# Design review: a minibinder against an actinomycete single-stranded DNA-binding protein

The starting design is a helical minibinder of 64 residues, modelled against single-stranded DNA-binding protein from Actinomycetes. All structures and outcomes here come from computation, not from experiment.

Target: MAGETVITIAGNLVDDPELRFTPAGAAVARFRVASTPRTFDRQTNEWRDGEPLFLNCSAWRRLAENTAESLTRGTRVIVTGRLKQRTYDDREGNKRTAYELDAEEIGPSLKSATATVTKNGRNNAQQPTHEPATDPWANSLQQPQYAAEPPF

Starting design: GEEEERRFRLLVRIYRRRLRRDFRGDPEEFMREMARIFSGEDAELLERGARRYPRTLREVLAEA

Structure prediction before any mutation:
């Protein structure tokens, strides 16, 4: 697709994701992210929460299933996806505009939490192979090849 | 089939954790709680799943 608006939002899940299945059998998860900026208040010399941004998100298929199984209310998440607007008529006939994020990627933020990752698996393809006992970098104490500054 | 059982297992696994109650001895109570949450085709999936896969329901409710 061309012309879609891709954004990234980081914030906390307002509630547990809701997982549902369409009549065609596709999984969909719905969740809402609250992103609360902090601003510095010069009069009190303290940081304060600004106004939160709330964004409704959807994930589909395997991403939906993994999201619902992995993430719960209050979890800080990072979501990248396609921002979409829709217009609808409410019960009183008034036009309303809603924004939704069609998630492409979702992960827990590790800013203040740890995570254990489990792959969706085909165990036959993932039988353990014996790993080498030797780390190829164990004798190379002078070769971190990373640049001197992180990429941004 | 296998796909229906997988979806059933997944819903049971997710929602037993969210309800934060021990349903090991009472799968019927678990299904009553699920009926309060789900409607339409998802409720039908859950009802069929409980009938067709009663061992799966018990196993997942017994997981730590």
């Amino acid at each position: 697709m061309a012309g879609e608006t891709v954004i990234t939002i980081a914030g906390n899940l307002v509630d547990d994701p809701e997982l549902r299945f369409t009549p065609a059998g596709a999984a969909v998860a719905r969740f809402r992210v609250a992103s609360t900026p902090r601003t510095f208040d010069r009069q009190t010399n303290e940081w304060r929460d600004g106004e939160p941004l709330f964004l409704n998100c959807s994930a589909w298929r395997r991403l939906a299933e993994n999201t619902a199984e992995s993430l719960t209310r209050g979890t800080r998440v990072i979501v990248t996806g396609r921002l979409k607007q829709r217009t609808y008529d409410d019960r009183e006939g008034n036009k309303r505009t809603a924004y939704e994020l069609d998630a492409e990627e979702i992960g827990p933020s590790l800013k203040s939490a740890t995570a254990t990752v489990t792959k969706n698996g085909r165990n036959n393809a993932q039988q353990p192979t014996h790993e080498p006992a030797t780390d190829p970098w164990a004798n190379s104490l002078q070769q971190p090849q990373y640049a001197a500054e992180p990429p941004f | 089939g296998e796909e229906e059982e997988r979806r059933f297992r997944l819903l049971v696994r997710i929602y037993r954790r969210r309800l934060r109650r021990d349903f090991r001895g009472d799968p019927e109570e678990f299904m009553r709680e699920m009926a309060r949450i789900f409607s339409g085709e998802d409720a039908e999936l859950l009802e069929r799943g409980a009938r067709r896969y009663p061992r799966t329901l018990r196993e997942v409710l017994a997981e730590a």

The binder's first helix supplies most of the interface. Its R6 and R13 form salt bridges with target E65 and E69, while its L10, L11 and I14 lie across target L19, F21, E65, A68 and E69. Binder R7, Y15 and R18 hydrogen-bond to the target backbone. Binder F38, in a loop, and E41 and D42, in the third helix, meet the target stretch from R20 to P23. Every substitution is made in the binder, on the running best.

1. R18P+E41A. Binder R18 lies against target D16 and P17 and hydrogen-bonds to the backbone of P17 and A68; binder E41 touches target P23. Predicted affinity is lower than for the starting design. Proline only grazes target D16, and alanine makes no lasting contact. Lost hydrogen bonds and proline's strain on a helix are plausible causes.

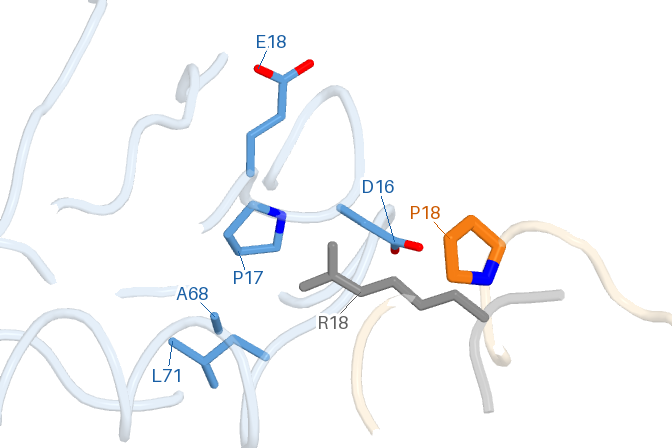
R18P near target D16, P17 and A68, with the old side chain gray, the new one orange and target residues blue. Here and below, any dashes link polar atoms that lie close in one sampled model; the text follows the consensus of the predictions, so the two can differ.

2. L10R+R18Q. Binder L10 rests on target L19 and E65, and R18 bridges the backbone of target P17 and A68. Predicted binding is greatly reduced. The binder cannot be placed reliably, so new contacts are unknown, though a charge probably suits the partly nonpolar site of L10 poorly.

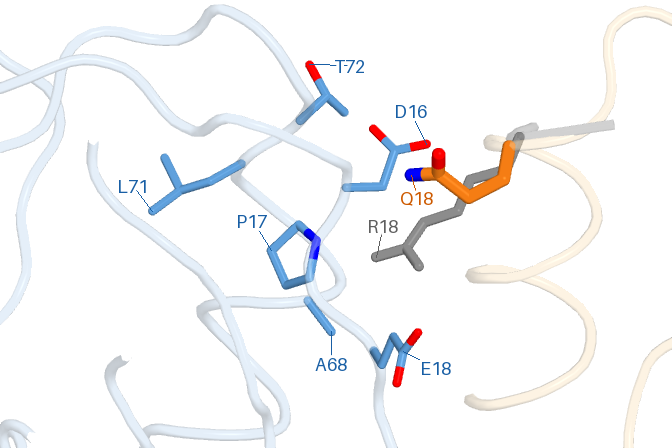
R18Q, laid onto the earlier pose, near target D16, P17 and A68.

3. F38K+E41Q. Binder F38 leans on target R20, and E41 on target P23. The pair is predicted to be advantageous and becomes the running best. K38 has no stable target contact, but Q41 lies against target R20 and F21 and hydrogen-bonds to the F21 backbone. Binder L45 also reaches target F21, while binder L10 and L11 leave target L19. A neutral amide, able to donate and accept hydrogen bonds, may suit this strand, although neither substitution is tested alone.

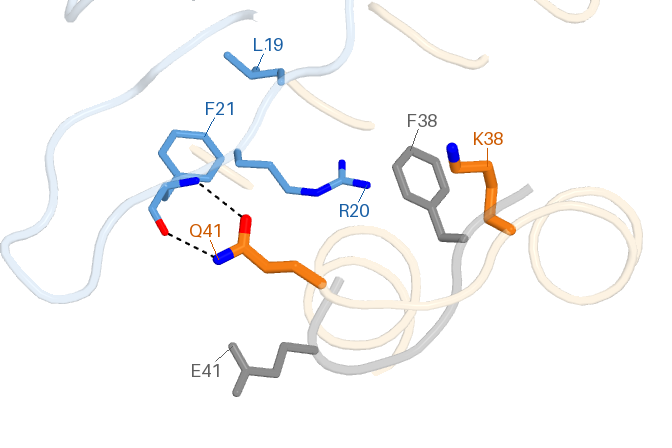
E41Q and F38K near target L19, R20 and F21, with the old binder laid onto the new pose.

4. D42T+L45I. In the third helix, binder D42 now only brushes target L19 and R20, and L45 touches target F21. Predicted affinity rises, and both substitutions join the running best. T42 is still marginal, I45 stays on target F21, and binder L10 regains target L19. Branched side chains or the removal of a charge may seat the binder better, but the contacts do not say which matters.

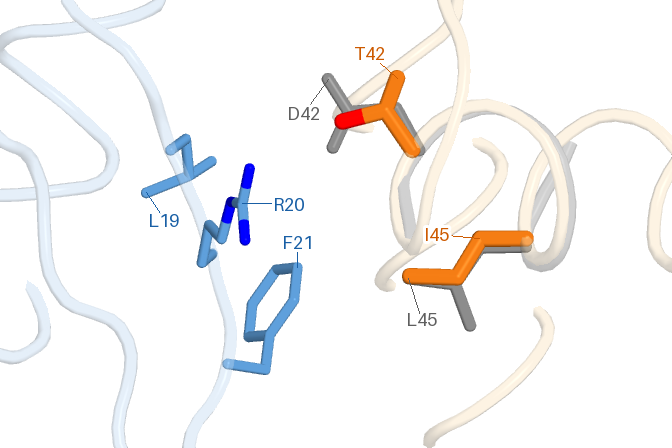
L45I and D42T beside target L19, R20 and F21.

5. R6H+R18D. Binder R6 pairs with target E65, and R18 sits against target D16 and P17. The change is predicted to be severely damaging. H6 keeps a hydrogen bond to target E65 without the salt bridge. D18 loses the backbone bonds and brings a negative charge close to target D16, which probably repels it.

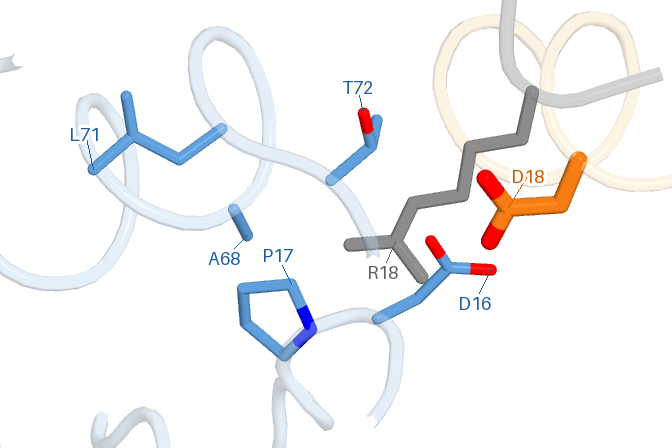
R18D near target D16, P17 and A68.

6. R7K+I14L. Binder R7 lies on target F21 and bonds to the G25 backbone; binder I14 covers target A68 and E69. Predicted affinity falls steeply. K7 keeps only target F21, and L14 trades target E69 for L19. The binder shifts, and its R17, R18 and Q41 each lose a bond to the target backbone, suggesting that exact side-chain shape matters here.

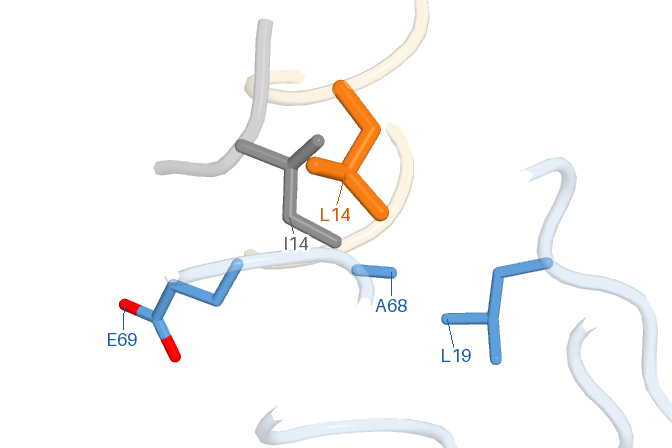
I14L beside target L19, A68 and E69.

7. R7K+R18W. Both binder arginines bond to the target backbone, R7 at G25 and R18 at P17 and A68. The pair is expected to hurt badly. K7 still touches target F21 and W18 touches target D16, but those bonds vanish and the binder moves. Neither replacement seems able to reproduce arginine's fan of hydrogen-bond donors.

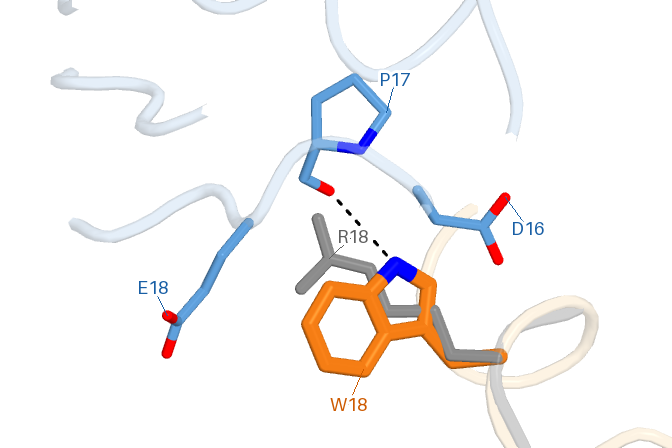
R18W near target D16, P17 and E18, with the old binder laid onto the new pose.

8. R7N+I14L. Binder R7 contacts target F21 and G25, and I14 contacts target A68 and E69. Predicted affinity is much lower. N7, probably too short, makes no bond to target G25. L14 again favors target L19 over E69, and binder R13 loses its salt bridge, which may loosen the hold on the target helix.

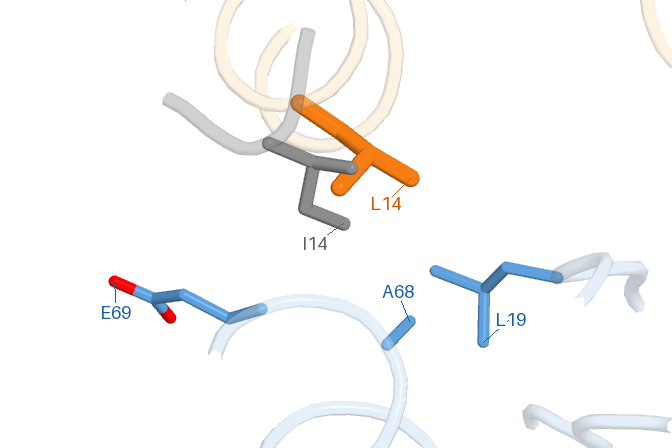
I14L with target L19, A68 and E69.

9. R6N+Q41M. Binder R6 forms a salt bridge with target E65, and Q41 bonds to the backbone of target F21. Predicted binding is reduced. N6 has no persistent contact, while M41 still lies against target R20 and F21 without the hydrogen bond. Either lost polar interaction could account for the decline.

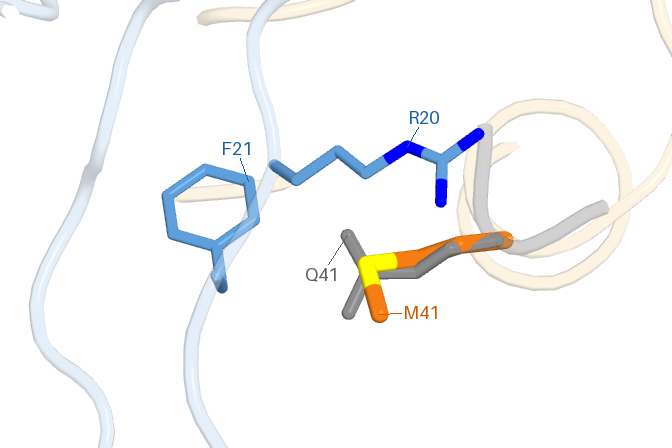
Q41M beside target R20 and F21.

10. R13K+Q41K. Binder R13 pairs with target E69, and Q41 rests on target R20 and F21. Predicted affinity falls sharply. K13 preserves the salt bridge, but K41 loses target R20 and the backbone bond, and the binder repositions. A positive charge may be unwelcome beside target R20, though a cost from K13 cannot be excluded.

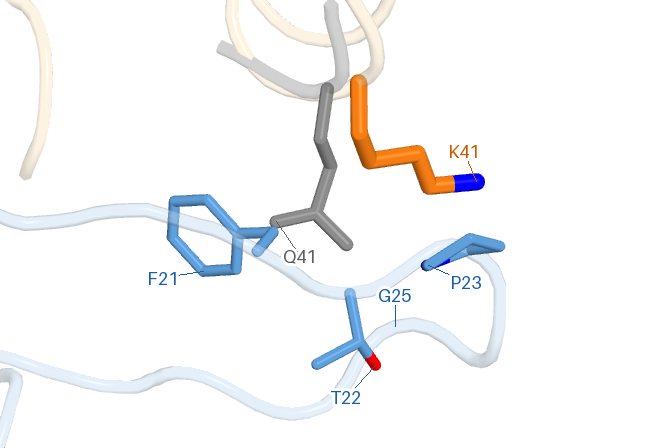
Q41K near target F21, T22 and P23, with the old binder laid onto the new pose.

11. L10Y+Q41G. Binder L10 fits among target L19, E65 and E69, and Q41 holds the target strand at F21. The pair is predicted to be highly damaging, and no dependable binding arrangement emerges. Tyrosine may be too bulky for the site, while glycine removes the amide and could weaken the third helix.

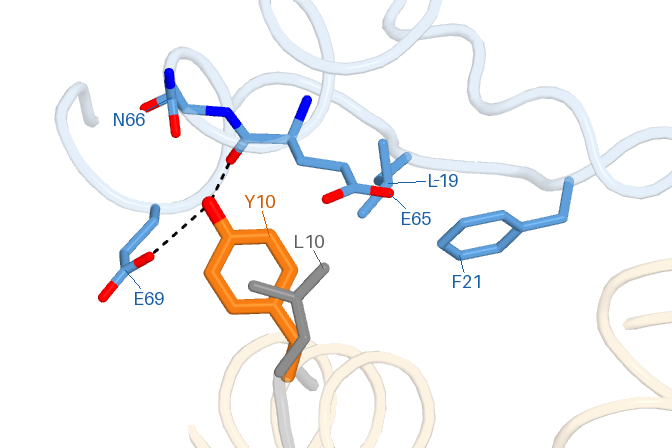
L10Y among target L19, E65 and E69.

12. I14M+T42S. Binder I14 sits on target A68 and E69, and T42 skims target L19. Predicted affinity is lower. S42 remains peripheral, while M14, like leucine, contacts target L19 and A68 and leaves E69. That altered fit is the more visible candidate for the loss.

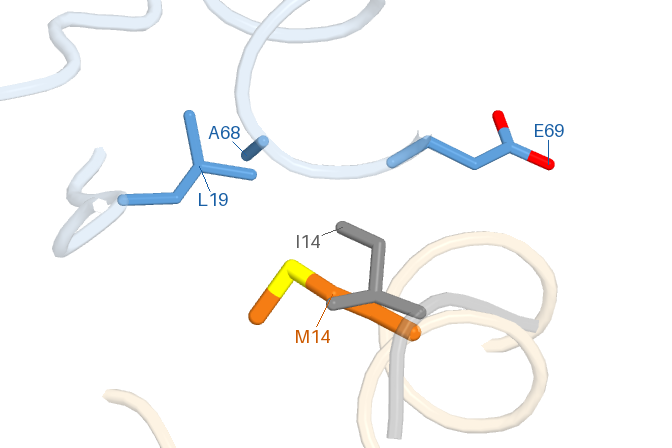
I14M beside target L19, A68 and E69.

13. F23P+Q41E. Binder F23 is a loop residue with no regular target contact; Q41 lies against target R20 and F21. Predicted binding is strongly reduced. E41 keeps the bond to the backbone of target F21 but loses the close packing. Proline might also disturb the binder's fold, since the contacts hardly explain so large a drop.

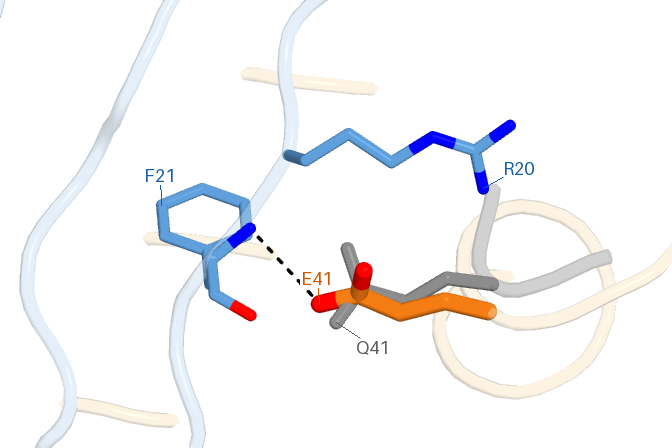
Q41E next to target R20 and F21.

14. Q41A+Y53F. Binder Q41 engages target R20 and F21, whereas Y53, in a loop, has no consistent partner on the target. The change is expected to hurt. Neither new residue holds a target contact, so losing glutamine's packing and hydrogen bond is the likelier cause.

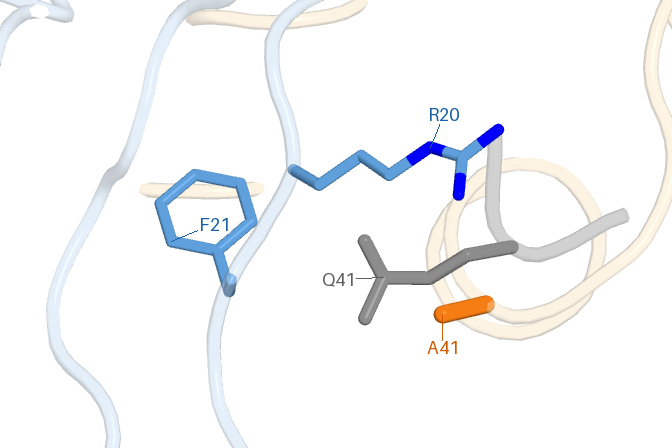
Q41A next to target R20 and F21.

15. R7L+R18F. Binder R7 bonds to the backbone of target G25, and R18 to that of target P17 and A68. Predicted affinity is far lower, and the binder's placement is too uncertain to read contacts from. These hydrophobic side chains cannot donate hydrogen bonds, which probably leaves the first helix poorly anchored.

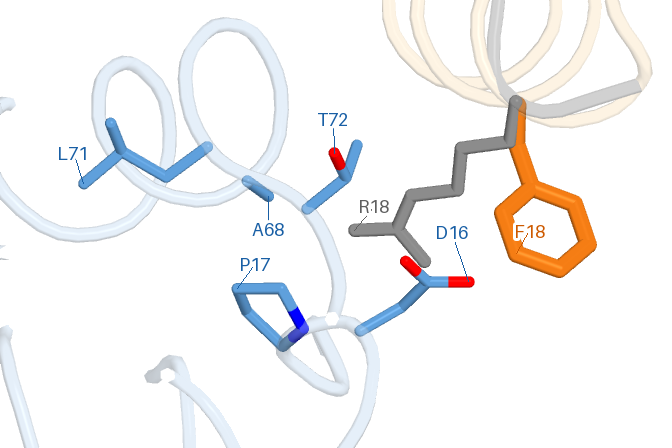
R18F, laid onto the earlier pose, near target D16, P17 and A68.

16. R13M+I14V. Binder R13 forms a salt bridge with target E69, and I14 touches target A68 and E69. The pair is predicted to be damaging. M13 touches target E69 without charge pairing, and V14 contacts target L19 and A68. The binder slides, and its R17 and R18 lose their bonds to the target backbone, so the original pair may help hold the helix in register.

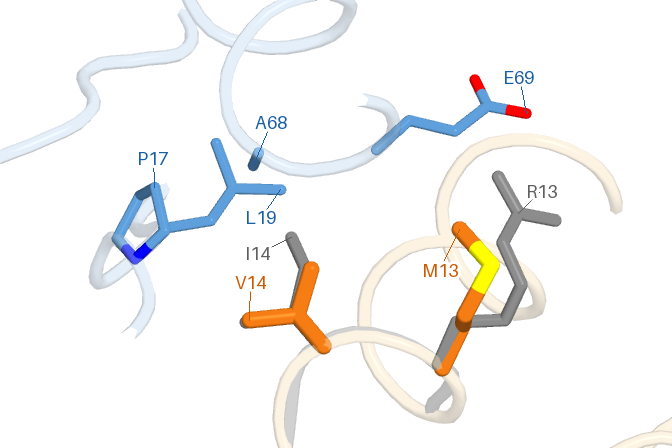
I14V and R13M near target L19, A68 and E69, with the old binder laid onto the new pose.

17. R7M+L10R. Binder R7 meets target F21 and G25, and L10 meets target L19, E65 and E69. Predicted affinity falls a long way. R10 gains salt bridges to target E65 and E69 and a hydrogen bond to N66, but leaves L19. Binder M7 keeps its neighbors without the backbone bond. The new charge pairs apparently cannot repay those losses.

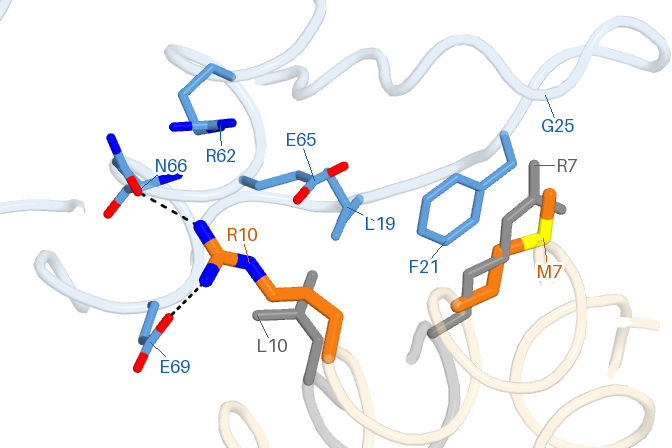
L10R and R7M with target L19, F21, G25, E65, N66 and E69.

18. L10N+R17W. Binder L10 nestles against target L19, E65 and E69, and R17 bonds to the backbone of target E69. The substitutions are expected to hurt greatly, and the modelled complex is unreliable. Asparagine presumably gives up nonpolar packing, and tryptophan may crowd the target helix.

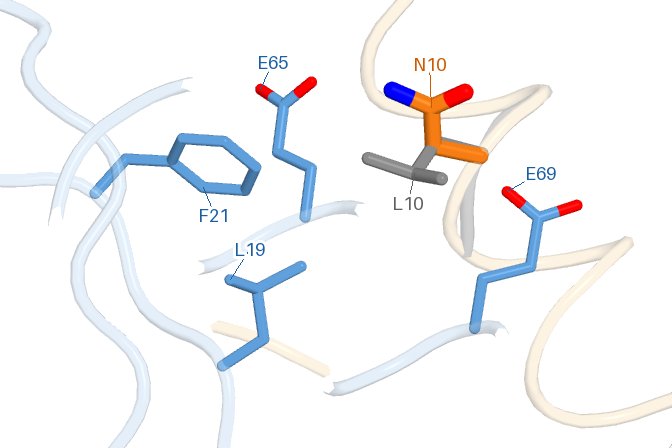
L10N, laid onto the earlier pose, near target L19, E65 and E69.

19. I14K+R17T. Binder I14 rests on target A68 and E69, and R17 reaches the backbone of target E69. Predicted binding is heavily reduced. K14 keeps target A68 and bonds to the backbone of target P17, a bond that binder R18 loses as the pose changes. Binder T17 has no lasting contact. Lysine may be competing with R18 for the same acceptor.

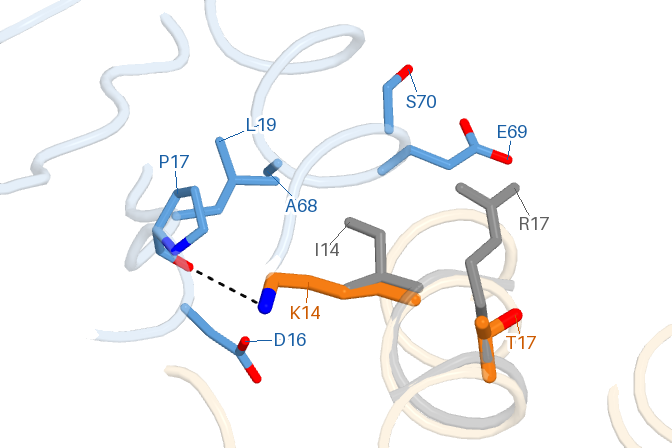
I14K and R17T near target P17, A68 and E69.

The best design overall is design 4, which carries F38K+E41Q+D42T+L45I. Its predicted binding is greatly improved over the start, and its interface is modelled with confidence.

Final design: GEEEERRFRLLVRIYRRRLRRDFRGDPEEFMREMARIKSGQTAEILERGARRYPRTLREVLAEA

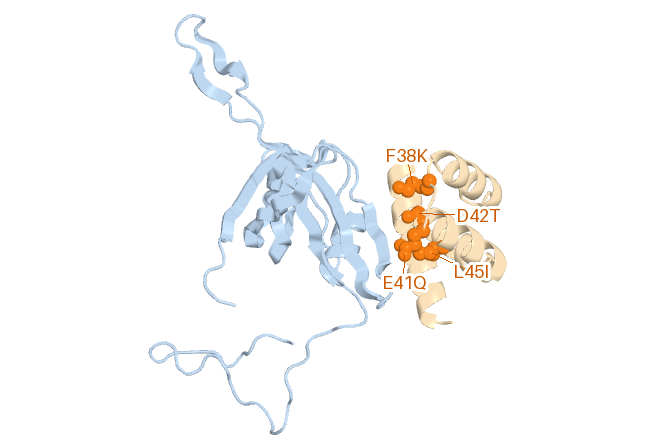
The final complex, with the target pale blue, the binder pale orange and side chains that differ from the start as orange spheres.

The predictions favor a binder that spans the target helix around E65 to E69 and the strand around L19 to F21. On the binder's first helix, they favor arginines at 6 and 13 to pair with target E65 and E69, and at 7, 17 and 18 to hydrogen-bond to the target backbone. Between these, leucine at 10 and isoleucine at 14 supply nonpolar packing. On the third helix, they favor glutamine at 41, which both lies against the strand and bonds to it, along with threonine at 42 and isoleucine at 45, the latter on target F21.

They disfavor polar, charged or aromatic side chains at binder position 10, an acid facing target D16, and replacing the arginines that hold the target backbone. Even designs with conservative changes at binder positions 7, 14 and 41 have lower predicted affinity. Because every design changes two residues at once, each single-position preference remains an inference.